# Binding an RNA-binding protein from unclassified Burkholderia

The target is an RNA-binding protein from unclassified Burkholderia, or possibly one domain of it.

Target sequence: MSDQTMPGVPGMVSIGRNTAMRLMIGNLPPDTSDEDLREFVNKYMPVEFASITHIDVEGEHPSVLLEVCGAEHVLLAEMQRRFHHLYWKGCELTAHVMLFSE

Starting minibinder sequence: SIYLFLELLKKIYEKAFKAAAKEDASKKDIRNFLKIFDYSNGTIMGLLDKYPNDKEVQEALEKLAKIFNKRFMKFIKIQARRRRRAQ

The two are predicted to dock like this:
């Protein structure tokens, strides 16, 4: 087996590994539901979420930690680029990839 | 040097995590940790792109990211517990 990925796509660099990568979206509207979030994200990029973890801080706009099914570094980086500083429901969002989660 | 910078970043991150993980952590402590996590994640990604052929730097960044992510996942568990107790 000479492939460098599972199942071995040639030329893949180490930062493009498909392992436990997550995206954090912050500064969401206070009443954001999982359904709202799925609809919003899928408008720009059709994906399925393996998990959605809400991070709520009293008196602050909430954040979510997203795990995307079948996600690779390239996909999550594209999601970060698309959503970071995007205005949604009057809020300017933040988005950052969480690298190297095992 | 980059390695001195990474040691400083690690110290800042660990200090912010400890403050946010305390039983009596304030709203400010938690907000500060989330900001430092966001900054740290973006910084590591940028440095990986800047030094794509430097194996030693790549390995150091990977090790640091794994430490940061382990702390962050522990923080997520703490926040879930806090939410349950507040209900």

Every structure and outcome here comes from computational prediction, with nothing measured by experiment.

## F37I+E62L+M73F

With F37I+E62L+M73F in the binder, predicted binding is about the same as at the start. The starting design has no reliable placement on the target, whereas this variant sets I37 against target M24, L62 against target F100, and F73 against target R22, L65 and E102. These contacts bring no clear advantage, so the starting design remains the current lead.

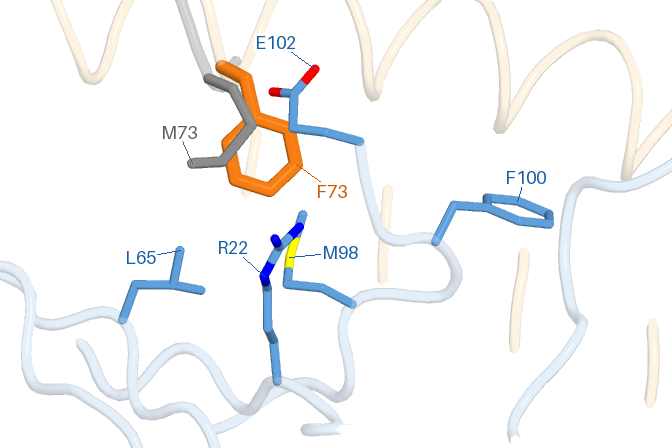
M73F near target R22, L65, M98, F100 and E102, with the old side chain in gray, the new one in orange and target residues in blue. The close-ups each come from a single predicted structure, whose polar contacts are dashed; some don't hold up in repeat predictions, and the text doesn't count them.

## N41A+N69P+M73N

N41A+N69P+M73N comes out behind in the prediction and is dropped. Like the start, it lacks a dependable binding mode, so contacts offer no explanation. Proline cannot donate a backbone hydrogen bond and may disturb binder helix 3, but its effect is not isolated.

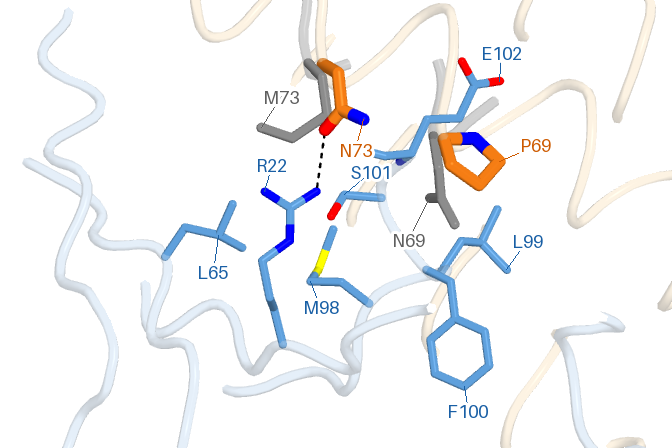
N69P+M73N near target R22, L65 and residues M98 through E102.

## N41V+A65F+M73W

Predicted binding is weaker with N41V+A65F+M73W, and the start is retained. The binder's placement is again uncertain. Two large aromatic groups on helix 3 could be hard to accommodate, although any of the three substitutions might be responsible.

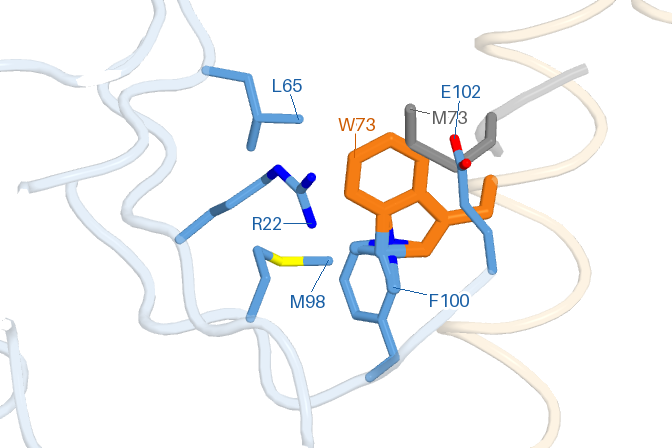
M73W near target R22, L65, M98, F100 and E102.

## N41I

N41I is predicted to improve binding greatly and becomes the current lead. The binder now takes a defined position, with I41 on helix 2 resting against V97 and L99 of a target strand. Isoleucine probably suits this greasy patch because, unlike the asparagine amide, it can be buried without needing hydrogen-bond partners. The earlier alanine and valine came with other changes, so they do not show whether a smaller group would suffice.

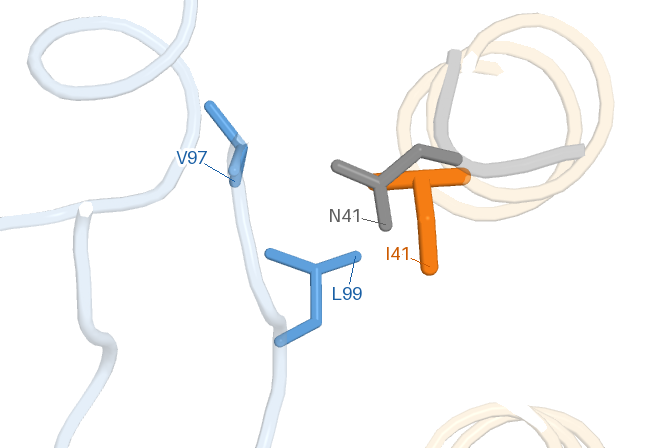
N41I beside target V97 and L99, with the old binder laid onto the new pose.

## L4F+F37R+N69S

L4F+F37R+N69S comes out ahead in the prediction, and all three substitutions are carried forward. On binder helix 2, F37 lay against target H96, while R37 hydrogen-bonds to the backbone of target V97. On helix 3, S69 keeps the bond that N69 made to the target L99 backbone and trades contact with target M98 for S101. Binder position 4 has no lasting contact in either form.

Elsewhere, binder M73 reaches target I55 and binder R84 forms a salt bridge with target E58. Binder D38 loses its bond to target H96, and binder L48 leaves target F100. The extra backbone bond plausibly contributes, though this variant cannot apportion the credit.

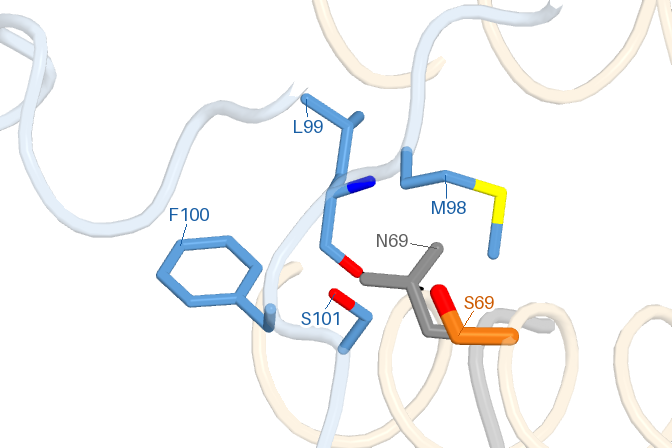
N69S beside target M98, L99, F100 and S101.

## L34Y+D49Q+F72N

L34Y+D49Q+F72N is expected to hurt binding badly and is discarded. In the current lead, L34 only grazes target H96, D49 hydrogen-bonds to target H73, and F72 covers target M24, H96 and M98. The variant has no well-defined position. Losing the aromatic cover or the charged partner for the histidine could each be costly.

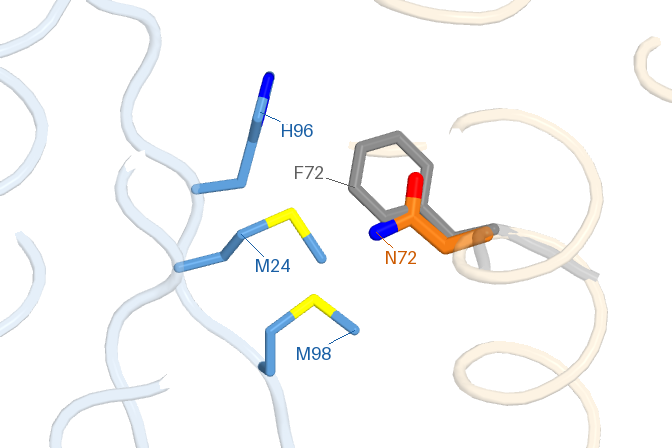
F72N near target M24, H96 and M98, with the variant laid onto the earlier design's pose.

## I44M+M45Y+F72N

The prediction puts I44M+M45Y+F72N far behind, leaving the current lead unchanged. Binder I44 and M45 both lean on target L99, and M45 also meets target H73. With both reshaped and the F72 ring removed, the binder no longer docks reliably. F72N is shared with the previous variant, which makes it a suspect without proving it the cause.

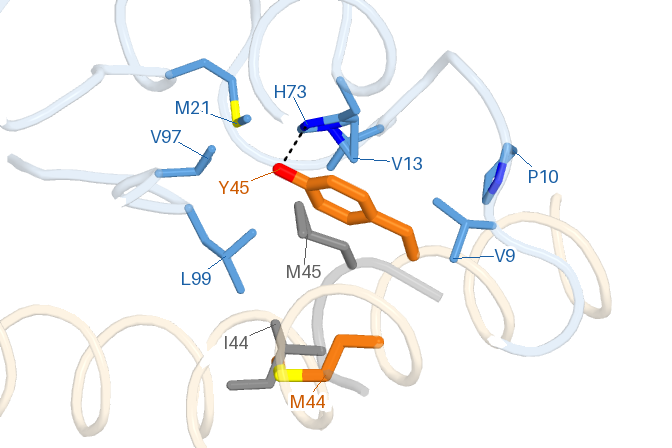
M45Y+I44M near target V9, P10, V13, M21, H73, V97 and L99.

## F72Q

Predicted binding is stronger with F72Q, which becomes the current lead. Glutamine gives up the ring's contacts with target M24 and H96, stays against target M98, and hydrogen-bonds to the target V97 backbone. It is one methylene longer than asparagine, which may be what lets its amide reach the strand.

The binder also shifts. Its R37 switches from the target V97 backbone to target H96, its I41 gains target M21, and its L48 gains target T19. Binder I44 loosens from target L99, and binder M45 leaves target H73. The benefit may therefore belong to the whole rearrangement.

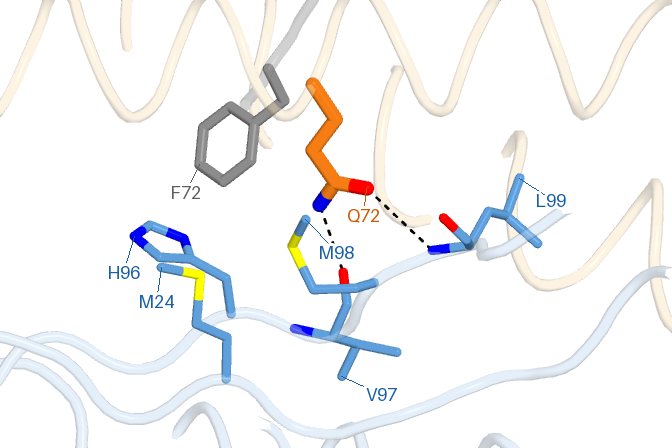
F72Q beside target M24, H96, V97, M98 and L99.

## G42S

G42S is predicted to impair binding severely and is not kept. Both residues merely brush target H73 from binder helix 2, and the one new contact joins binder K77 to target V57. The contacts do not explain the loss, though space for a side chain may be limited here.

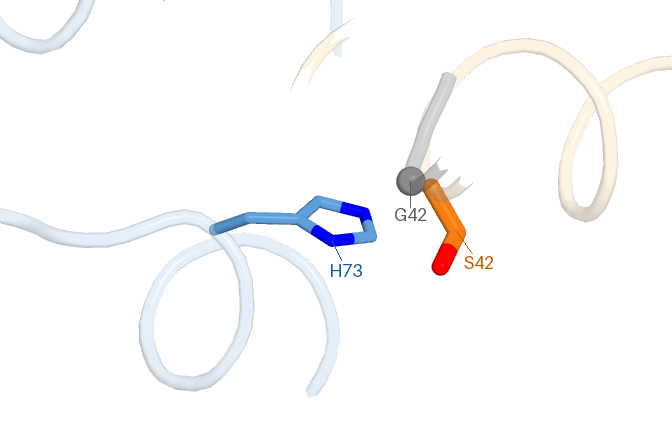
G42S near target H73.

## I44M+I76T+R83K

Predicted binding is much weaker with I44M+I76T+R83K, so the current lead stands. Binder I44 and R83 make only marginal contact with target L99 and T94, respectively, whereas I76 sits against target M24, H96 and M98. The variant's placement is unreliable. A smaller, polar threonine facing two methionines is a likely liability, though it is not tested alone.

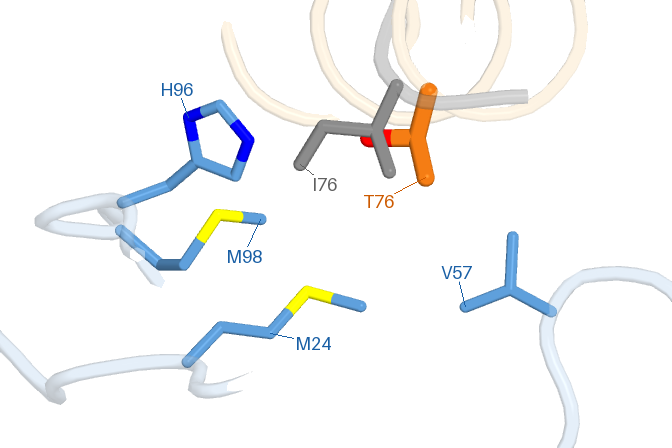
I76T near target M24, V57, H96 and M98, with the variant laid onto the earlier design's pose.

## M73I

M73I falls behind in the prediction and is set aside. Binder M73 only skims target I55 and M98, while I73 presses on target M98 and F100 in a different binding mode. The branched side chain may fit poorly into the arrangement of this Q72 design, so closer local contact need not benefit the whole interface.

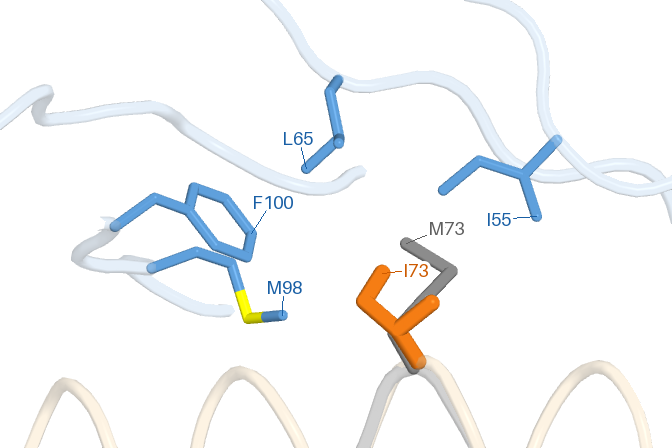
M73I near target I55, L65, M98 and F100, with the old binder laid onto the new pose.

## A21S

A21S leaves predicted binding essentially unchanged and is not adopted. Neither residue at this helix 1 position makes a persistent target contact, so the added hydroxyl presumably matters little.

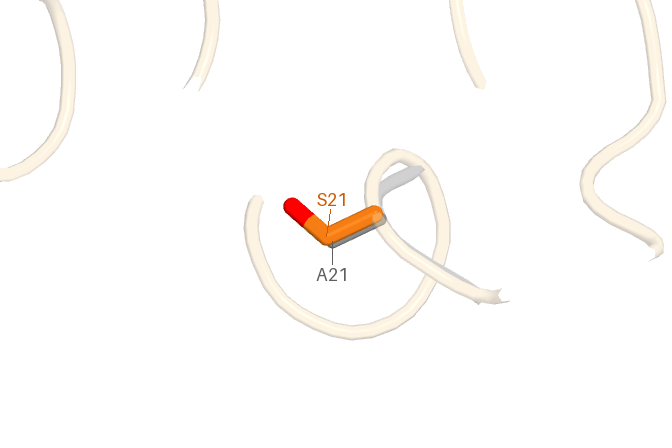
A21S, with no target residue close enough to be drawn.

## S69N+R71K+I76V

S69N+R71K+I76V comes out far behind in the prediction and is dropped. Binder S69 touches target L99 and bonds to its backbone, R71 has no consistent contact, and I76 meets target M24, H96 and M98. The variant finds no dependable position. Since N69 made the same backbone bond in an earlier design, shortening I76 is a plausible cause, though unproven.

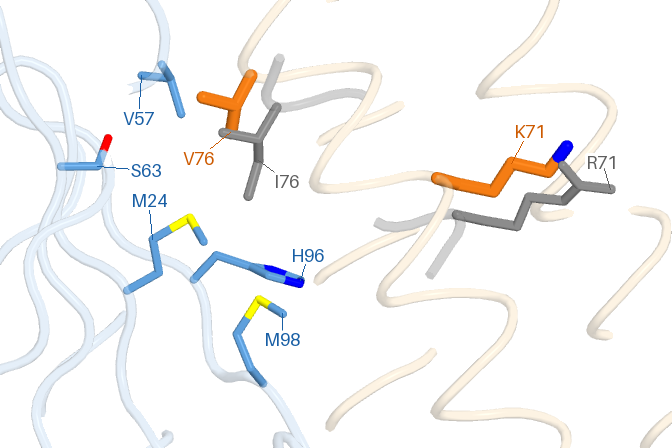
I76V+R71K near target M24, V57, S63, H96 and M98.

## K66N

K66N is expected to hurt binding greatly, and lysine stays. Binder K66 on helix 3 lies against S101 in a target loop, and with asparagine the whole placement becomes uncertain. Lysine's reach, charge or greater helix preference could matter, as this one contact hardly explains so large a loss.

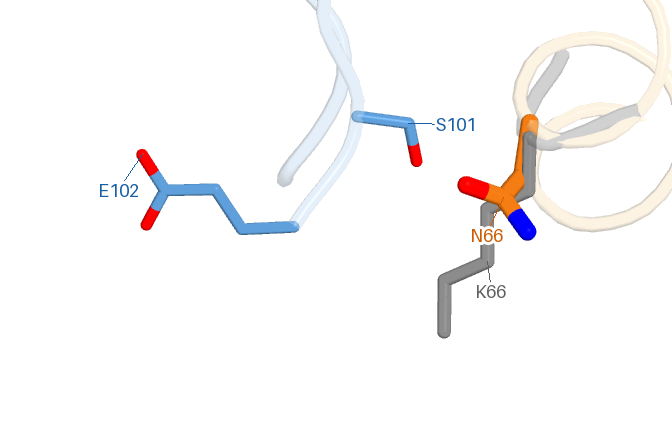
K66N near target S101 and E102, with the variant laid onto the earlier design's pose.

## I2L+Q72F+M73I

I2L+Q72F+M73I is predicted to improve binding and becomes the current lead. Binder position 2 has no steady contact either way. F72 gives up glutamine's backbone bond and again covers target M24, H96 and M98, while I73 firms up methionine's faint contacts with target I55 and M98.

As the binder shifts, its R37 returns from target H96 to the V97 backbone, its I44 regains target L99, and its M45 regains target H73. Binder I41 and M45 both leave target M21. M73I alone was unfavorable, and glutamine earlier outperformed phenylalanine, so F72 and I73 may work as a pair around target M98. A contribution from I2L cannot be excluded.

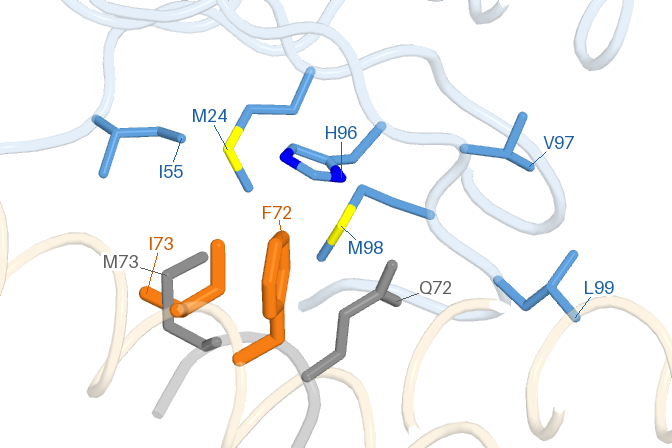
Q72F+M73I beside target M24, I55, H96, V97, M98 and L99.

## R37F

With R37F, predicted binding is far weaker, and arginine is retained. Phenylalanine rests on target H96 and M98 but cannot supply arginine's bond to the target V97 backbone. The binder moves, gaining a hydrogen bond from D38 to target H96 and contacts from M45 to target V97 and from E62 to target I15. However, binder I41 and I44 both lose target L99, and binder E62 loses target F100. Arginine thus appears to hold helix 2 in register with the strand.

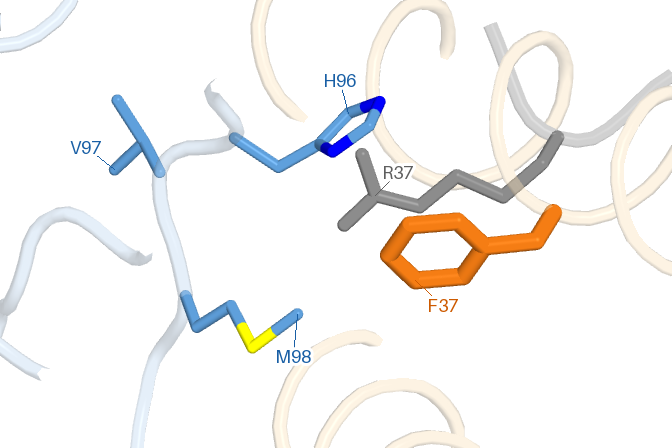
R37F beside target H96, V97 and M98.

## The final design and what the target favors

The best design overall carries I2L+L4F+F37R+N41I+N69S+M73I. It comes out far ahead of the start in the prediction, with a confidently modelled interface.

Final sequence: SLYFFLELLKKIYEKAFKAAAKEDASKKDIRNFLKIRDYSIGTIMGLLDKYPNDKEVQEALEKLAKIFSKRFIKFIKIQARRRRRAQ

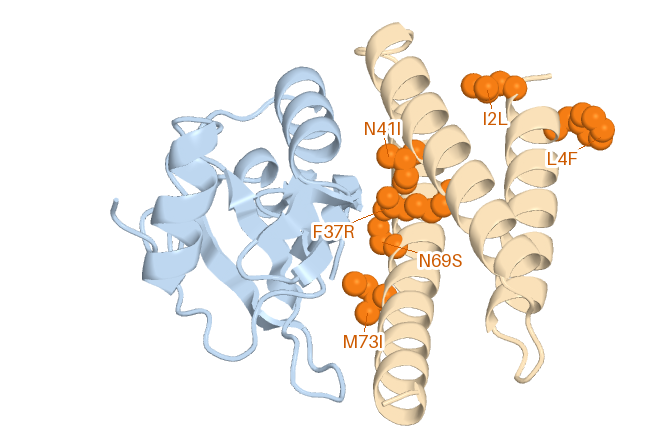
The final complex, with the target in pale blue, the binder in pale orange and side chains that differ from the start as orange spheres.

The predictions favor nonpolar side chains on both sides of the target strand from H96 to L99. From binder helix 2, I41, I44 and M45 gather around target L99, with isoleucine at 41 the clearest single gain. From helix 3, F72 covers target M24, H96 and M98, I73 meets target I55 and M98, and I76 meets target M24. Binder positions 72 and 73 are best chosen together: glutamine does well beside methionine, and phenylalanine beside isoleucine.

Polar groups appear to fix the alignment. Binder R37 and S69 bond to the backbone of target V97 and L99, binder D49 bonds to target H73, and binder R81 forms a salt bridge with target E58. Around the edges, binder E62, A65 and K66 lie against target F100, and binder A80 against target V57.

The predictions argue against phenylalanine at binder position 37, serine at 42 and asparagine at 66. Asparagine at 72, methionine at 44 and smaller residues at 76 also warrant caution, although they appear only alongside other substitutions.